The target is an HTH dtxR-type domain-containing protein from Methanobacteriaceae.

Target sequence: MSTSLFDYCGEEKVNRIKRIEFIIMTGSMKITRSIEDYLEAMYSLQQEQGAIRVKDVAKIMGVKPPSVVEAVKKLSKMNLVSYERYGTIELKDDGIKIAQEVSCRHHLLKDFLILMGVDPEIAEDDACSMEHVMDVSTINKLRKFVEFNDLFTDSCNYMEKFREYAEK

Starting binder sequence: SKETDKMLEQFAGYSEDQLNQFVENTVDNMHDMAFDKIRDKYKGSDKQDKLLDAAREFFSNNYDKIAKSVKKEILESVEDYKEAQQ

Folding the sequences together gives this model.
């Protein structure tokens, strides 16, 4: 008749809790990491060469053109870009705002790491990895730290002393 | 968890359109997350393109089944939550 209901139901309840928590977390995401990466790449191309082409986005993202086309369809559905068959990709205002926010986080993180004495190429790679996982409150504190350091650089060289200490 | 319970209470008040919209966003985000993992794990590999194509094909061919499964899981979880509150 019944296996121990607690043993069987316990395992099923734990698995269901994990599934529903995943569903809630996933469905509550407004902007995914993938979406942010695409918008930042598109914004960079717009700034550097004035045109956003699928092949150039594909190169930056390390993917083939069909993957970019799928992403553009999703971005267009979200009203972040516009794209016509055989046309160029155009960033819309909301897409530009998101790309600027991501780019601002990227530059802040890179600057902070360089300030600590991290090699610029490593700082670039690490900033790219960090920018998607950090909470806004953490980013805001880091921005304030960098600003504070800039305000007092002429009167106090403690960051130079820190970099010397970090080499020990 | 408290956050899970709050969301289950919200689902209980959702219209069918609101629930379907949440389910649709969940499935779309699942696809993006699979894309991100494959792109990162197989960066520079000959296998990356094949695996990205397979993921795209999987979600395209199974969208309705995945969406129905997600919706079913939400509705059953809402019912279990309501029973636990009695």
């Amino acid at each position: 008749m019944s296996t121990s209901l607690f043993d069987y139901c316990g395992e099923e309840k734990v698995n269901r809790i994990k599934r529903i928590e995943f569903i809630i977390m996933t469905g509550s995401m407004k902007i995914t990491r993938s979406i942010e990466d695409y918008l930042e790449a598109m914004y960079s191309l717009q700034q550097e060469q004035g045109a956003i082409r699928v092949k150039d986005v594909a190169k930056i993202m390390g993917v083939k053109p069909p993957s970019v086309v799928e992403a553009v369809k999703k971005l267009s559905k979200m009203n972040l870009v516009s794209y016509e068959r055989y046309g160029t990709i155009e960033l819309k205002d909301d897409g530009i705002k998101i790309a600027q926010e991501v780019s601002c986080r990227h530059h802040l993180l890179k600057d902070f790491l360089i300030l600590m004495g991290v090699d610029p190429e490593i700082a670039e790679d690490d900033a790219c990895s960090m920018e998607h996982v950090m909470d806004v409150s953490t980013i805001n504190k880091l921005r304030k730290f960098v600003e504070f350091n800039d305000l007092f650089t002429d009167s106090c060289n403690y960051m130079e002393k820190f970099r010397e200490y970090a080499e020990k | 968890s408290k956050e899970t319970d709050k969301m289950l209470e919200q689902f209980a008040g959702y219209s069918e359109d609101q629930l379907n919209q949440f389910v649709e966003n969940t499935v779309d985000n699942m696809h993006d997350m699979a894309f991100d993992k494959i792109r990162d794990k197989y960066k520079g590999s000959d296998k990356q393109d094949k695996l990205l194509d397979a993921a795209r094909e999987f979600f395209s061919n199974n969208y309705d089944k995945i969406a129905k499964s997600v919706k079913k899981e939400i509705l059953e979880s809402v019912e279990d939550y309501k029973e636990a509150q009695q």

All structures and binding changes described here are computational predictions, not experimental observations.

## Variant 1: position 22

Replacing F with I at position 22, in the binder's second helix, lowers predicted affinity. F22 lies against target G27, whereas I22 finds no lasting contact, and binder T26 and N29 also lose packing. Glycine leaves the target backbone exposed, and a flat ring probably covers it better than a shorter, branched side chain. The starting design remains the parent.

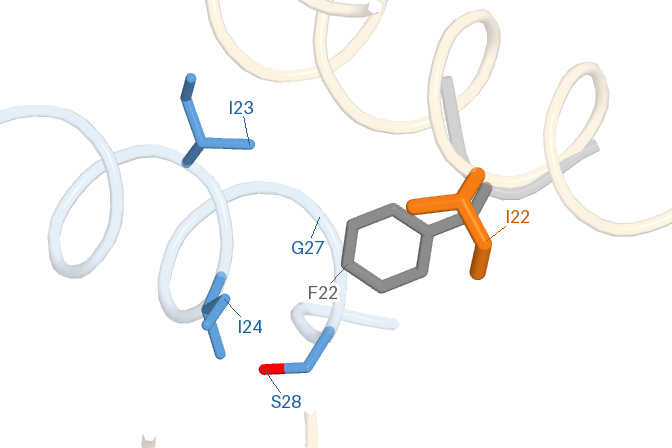
F to I at position 22 near target I23, I24, G27 and S28, with the old side chain gray, the new one orange and target residues blue. In every panel, a dashed line is a polar contact in that particular model; some don't hold up in repeat predictions, and the text doesn't count them.

## Variant 2: positions 7 and 50

Together, M to K at position 7 and K to I at position 50 are predicted to stabilize the complex. In the first helix, K7 packs against target I24 as methionine did, plausibly through lysine's hydrocarbon stem. Position 50, in the third helix, has no stable contact either way. Binder F35 gains packing with target S34 and M61, but the gain cannot be assigned to either replacement. This variant becomes the parent.

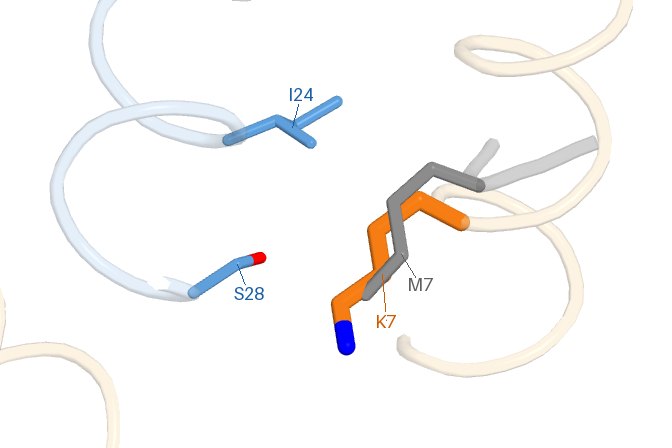
M to K at position 7, beside target I24 and S28.

## Variant 3: positions 28 and 58

With D to T at position 28 and F to Y at position 58, the variant ranks far lower and cannot be placed reliably on the target. The parent's D28 touches target K74 and forms a salt bridge with K77, while F58 rests against target L5. Threonine removes the charge and tyrosine adds a hydroxyl near a nonpolar contact; either could be costly.

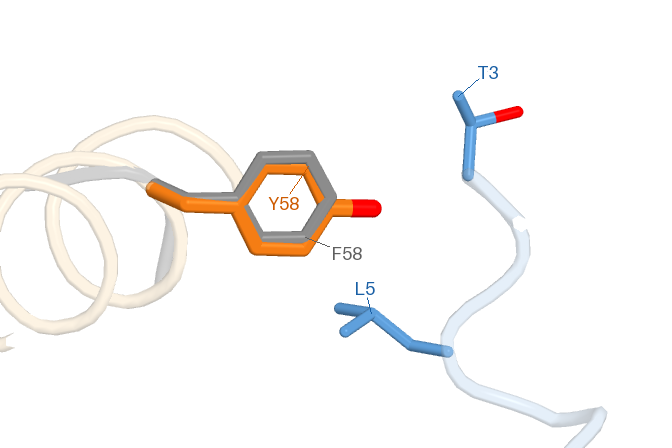
F to Y at position 58, overlaid on the parent's pose near target T3 and L5.

## Variant 4: positions 33, 39 and 56

Predicted affinity falls sharply with M to R at position 33, R to K at position 39 and R to E at position 56. No dependable pose remains. In the parent, M33 packs against target F22 and T26, R39 pairs with target D37, and R56 lies along target P66 and S67 while pairing with E70. A charge on the nonpolar patch and an acid facing E70 are both plausible liabilities.

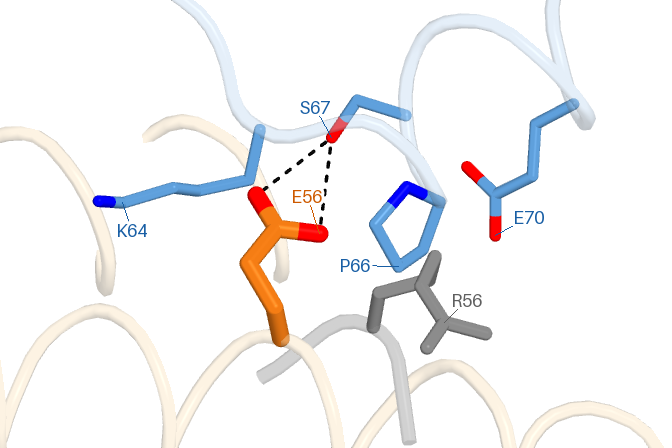
R to E at position 56, with target K64, P66, S67 and E70.

## Variant 5: positions 11, 32 and 59

The combination of F to Q at position 11, D to N at position 32 and F to Y at position 59 is predicted to destabilize the complex greatly, leaving its geometry uncertain. Binder F11 normally covers target I24, and D32 hydrogen-bonds to target T32 and pairs with K74. Glutamine is less hydrophobic than phenylalanine, and asparagine cannot form a salt bridge. F59 has no persistent target contact to lose.

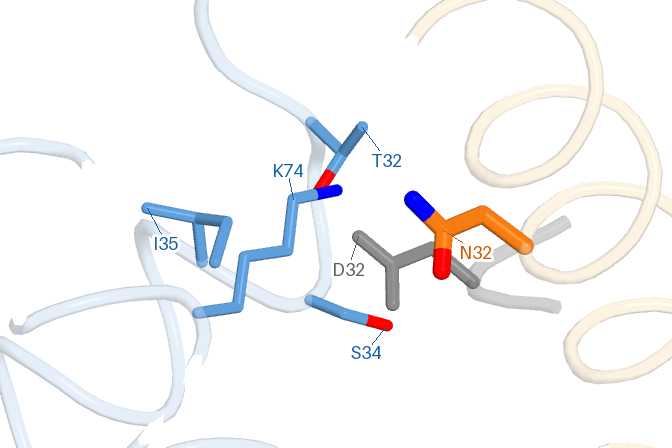
D to N at position 32, superimposed on the parent's pose with target T32, S34, I35 and K74.

## Variant 6: positions 36, 49, 69 and 76

This variant carries D to E at position 36, D to P at position 49, S to M at position 69 and E to N at position 76, and it ranks higher. D36 touches target R33 and hydrogen-bonds to S34. The longer E36 bonds to the backbone of both and adds a salt bridge with R33.

Binder P49 only grazes the target's G62 to K64 loop, where aspartate packed against K64. N76 gives up a salt bridge with target R16, and position 69 stays without firm contacts. Glutamate's reach is a plausible but unisolated source of the gain. All four replacements enter the parent.

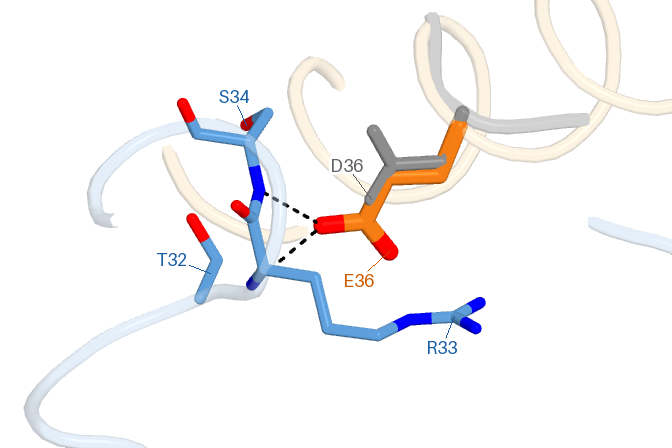
D to E at position 36, next to target T32, R33 and S34.

## Variant 7: positions 33, 49 and 55

Predicted affinity is much lower after M to Y at position 33, P to N at position 49 and A to P at position 55. Y33 keeps methionine's contact with target F22 but loses target T26, and binder F22, T26 and F35 each shed a contact. N49 packs against target K64, while P55 loses alanine's faint touch on target Y8. The rigid tyrosine may fit poorly, and proline may distort the third helix.

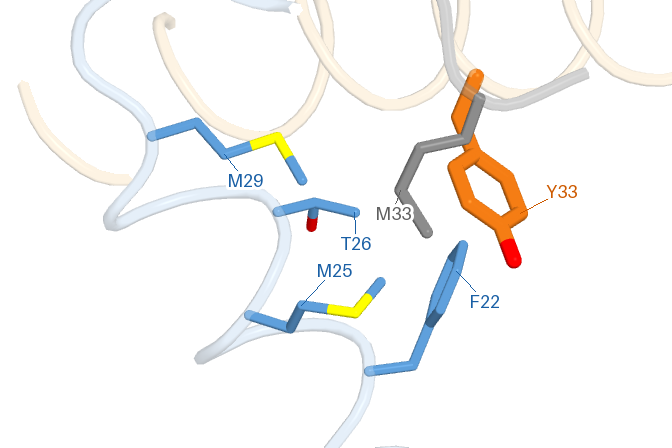
M to Y at position 33, among target F22, M25, T26 and M29.

## Variant 8: positions 39, 49 and 52

R to P at position 39, P to N at position 49 and L to V at position 52 yield a variant that ranks far lower, with no trustworthy pose. Proline removes the salt bridge from binder R39 to target D37 and, lacking a backbone amide hydrogen, may disrupt the second helix. The other replacements alter a light contact with the target loop and the packing of L52 against target V63.

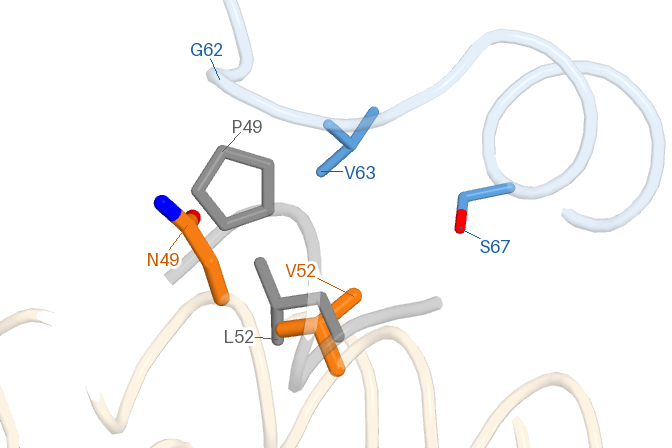
P to N at position 49 and L to V at position 52, laid onto the parent's pose near target G62, V63 and S67.

## Variant 9: positions 11, 73 and 77

A large predicted destabilization follows F to M at position 11, E to D at position 73 and S to P at position 77. The binder's placement becomes uncertain. In the parent, F11 contacts target I24, E73 packs against target I23 and pairs with R19, and S77 touches target I20. Aspartate may be too short for both of E73's roles, and proline may bend the third helix.

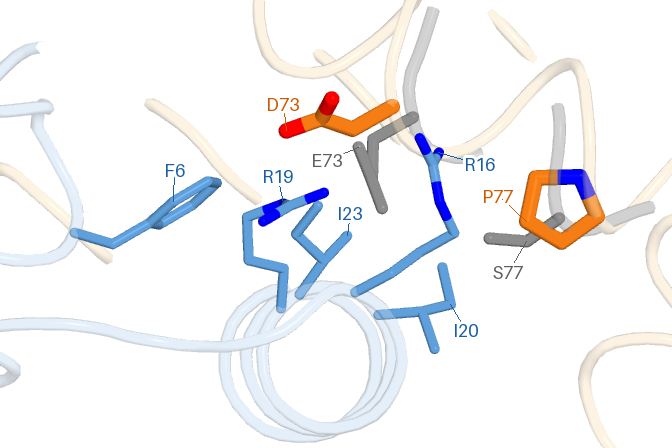
E to D at position 73 and S to P at position 77, overlaid on the parent's pose near target R16, R19, I20 and I23.

## Variant 10: positions 22, 24, 26 and 53

Here F to Y at position 22, E to D at position 24, T to L at position 26 and D to E at position 53 lower predicted affinity greatly. No reliable pose emerges. Binder F22 and T26 both sit against target G27, with F22 also reaching I24, so larger side chains may crowd this close approach. Binder E24 merely brushes target K77, and D53 packs against target K64.

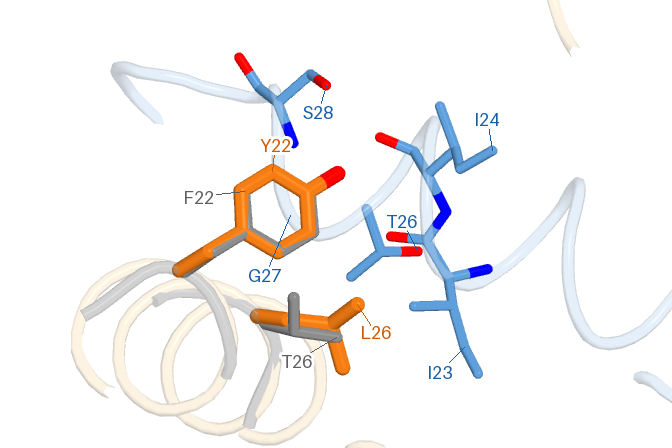
F to Y at position 22 and T to L at position 26, placed on the parent's pose near target I23, I24, T26 and G27.

## Variant 11: positions 11, 26, 29 and 77

The variant with F to M at position 11, T to Q at position 26, N to Y at position 29 and S to I at position 77 ranks far lower and lacks a credible pose. The parent's N29 hydrogen-bonds to the backbone of target T26 and M29, an arrangement tyrosine is unlikely to reproduce. Binder T26 and S77 also grow where they already touch the target, and the F11 ring leaves target I24.

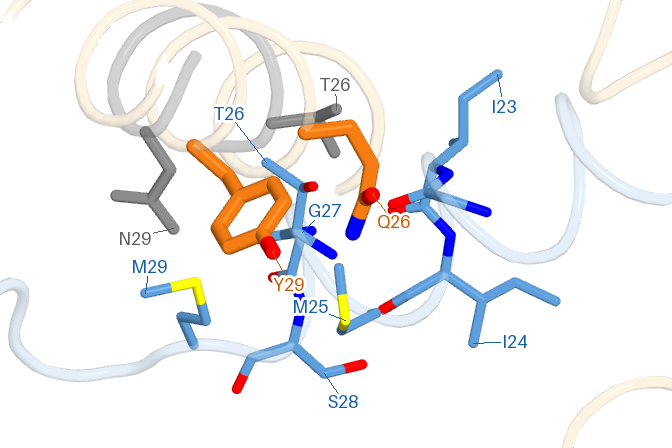
N to Y at position 29 and T to Q at position 26, overlaid on the parent's pose along target F22 to M29.

## Variant 12: positions 11, 22, 30 and 35

F to Y at position 11, F to M at position 22, M to R at position 30 and F to E at position 35 are predicted to destabilize the complex severely. The pose is unresolved. Binder M30 normally packs against target C9 and F22, and F35 against target S34, Y38, M61 and V63. Charges in these largely nonpolar surroundings are probably costly, although both phenylalanines on target I24 change too.

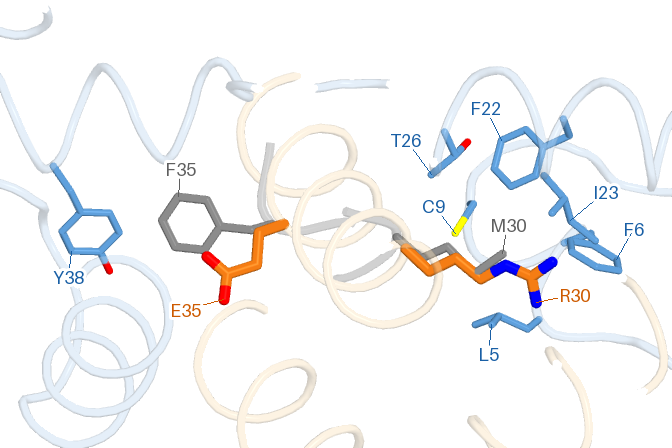
M to R at position 30 and F to E at position 35, superimposed on the parent's pose near target C9, F22, T26 and Y38.

## Variant 13: positions 25, 35, 66 and 74

Predicted affinity drops steeply with N to T at position 25, F to M at position 35, I to T at position 66 and I to M at position 74, and no firm pose is found. The parent's N25 hydrogen-bonds to the backbone of target G27 and M29, which threonine may not reach. The other replacements alter the packing of F35 near target M61, I66 on target L5 and I74 on target I23.

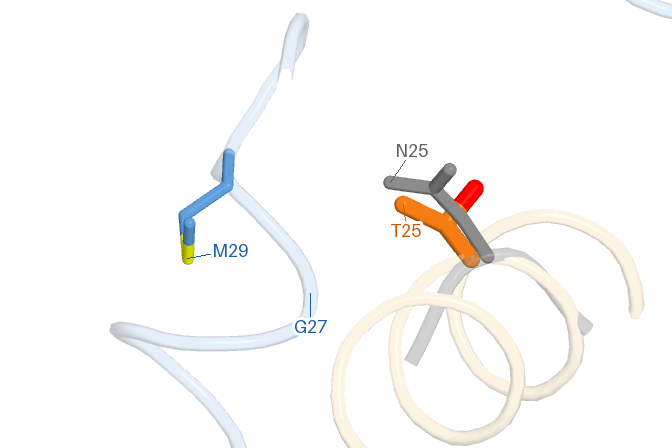
N to T at position 25, laid onto the parent's pose beside target G27 and M29.

## Variant 14: positions 30, 52 and 56

Combining M to V at position 30, L to T at position 52 and R to Y at position 56 ranks far lower, without a convincing pose. The parent uses these positions to contact target C9 and F22, V63, and P66, S67 and E70, respectively. Valine and threonine are β-branched and less favorable in helices, while tyrosine removes the positive charge near E70. Their separate effects are unknown.

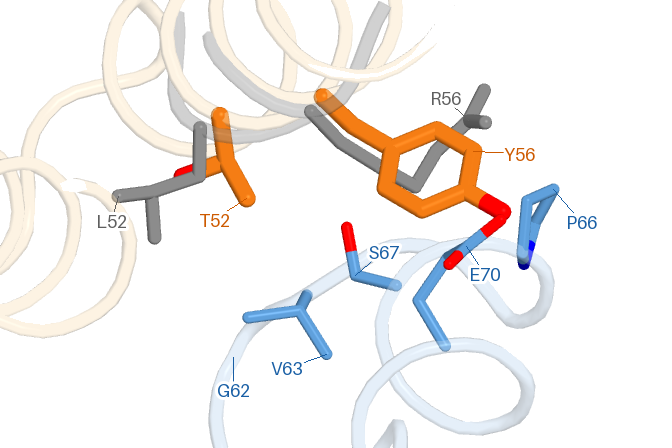
R to Y at position 56 and L to T at position 52, overlaid on the parent's pose near target V63, P66, S67 and E70.

## Variant 15: position 52

On its own, L to D at position 52 raises predicted affinity. Aspartate retains leucine's contact with target V63 and adds a hydrogen bond to S67. Nearby, binder Q48 gains a bond to the backbone of target M61 and packs against G62, while P49 settles onto V63. The new bond and closer fit to this loop probably explain the gain, and D52 joins the parent.

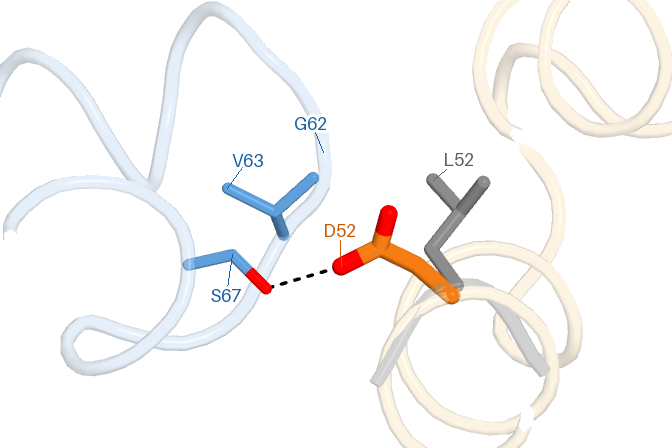
L to D at position 52, with target G62, V63 and S67.

## Variant 16: positions 31, 35 and 55

H to Q at position 31, F to H at position 35 and A to V at position 55 are together predicted to stabilize the complex. Q31 hydrogen-bonds to target E70, which histidine scarcely reached. H35, however, gives up packing against target S34, M61 and V63 and only skims S67. Position 55 has no lasting contact before or after. Binder D53 also loses a salt bridge with target K64, and R56 its contact with S67. The new bond may help, but the contacts do not fully explain the gain. This variant becomes the parent.

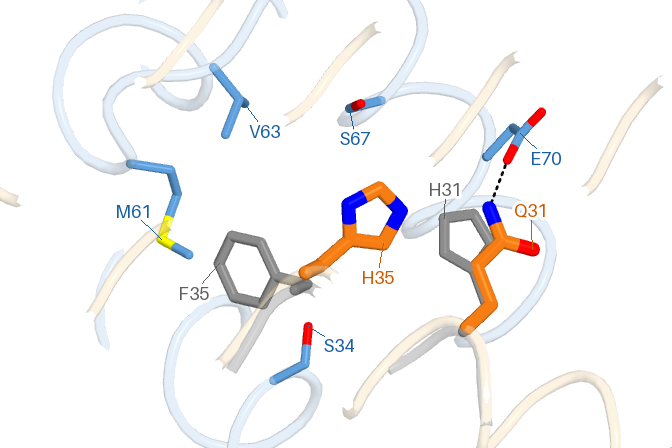
F to H at position 35 and H to Q at position 31, near target S34, M61, V63, S67 and E70.

## Variant 17: position 32

Predicted affinity is far lower with D to E at position 32. D32 hydrogen-bonds to target T32 and forms a salt bridge with K74; E32 loses both and packs against target I31 and S34. Binder N29, M33 and E36 each lose a contact as well. Since the charge is unchanged, the extra methylene probably misplaces the carboxylate. The parent keeps D32.

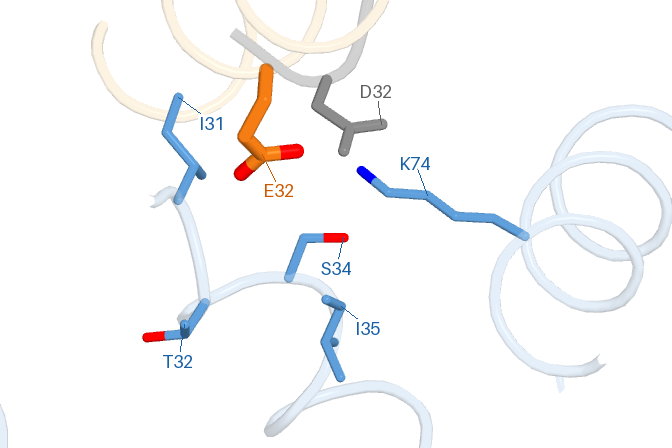
D to E at position 32, among target I31, T32, S34, I35 and K74.

## What the predictions favor

The best design is variant 16, which also carries the replacements from variants 2, 6 and 15. It ranks far higher than the starting design, and its interface is predicted with confidence.

Final binder sequence: SKETDKKLEQFAGYSEDQLNQFVENTVDNMQDMAHEKIRDKYKGSDKQPILDDAVREFFSNNYDKIAKMVKKEILNSVEDYKEAQQ

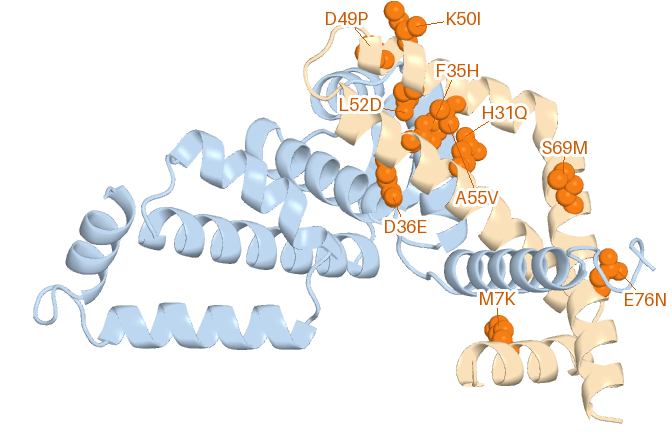
The final complex, with the target pale blue, the binder pale orange and side chains that differ from the start as orange spheres.

The predictions favor nonpolar cover for the target helix spanning I20 to G27. Binder L8, F11, F22, M30, M33, V70 and I74 supply it, along with the compact T26. The ring at position 22 has the most direct support.

Beside this patch, the target favors well-placed polar groups: binder N29 against its backbone, D32 between T32 and K74, and D52 at S67. Length matters, since glutamate fares much worse at position 32 yet accompanies a gain at position 36. Binder Q31 bonds to target E70, while R39 pairs with target D37, D40 with R33, E73 with R19 and D80 with R16.

The clearest replacements to avoid are isoleucine at position 22 and glutamate at position 32. Combined variants also suggest, less certainly, avoiding charges at positions 30 and 33, added bulk at 26 and 29, an acid at 56, and prolines at helical positions 39, 55 and 77.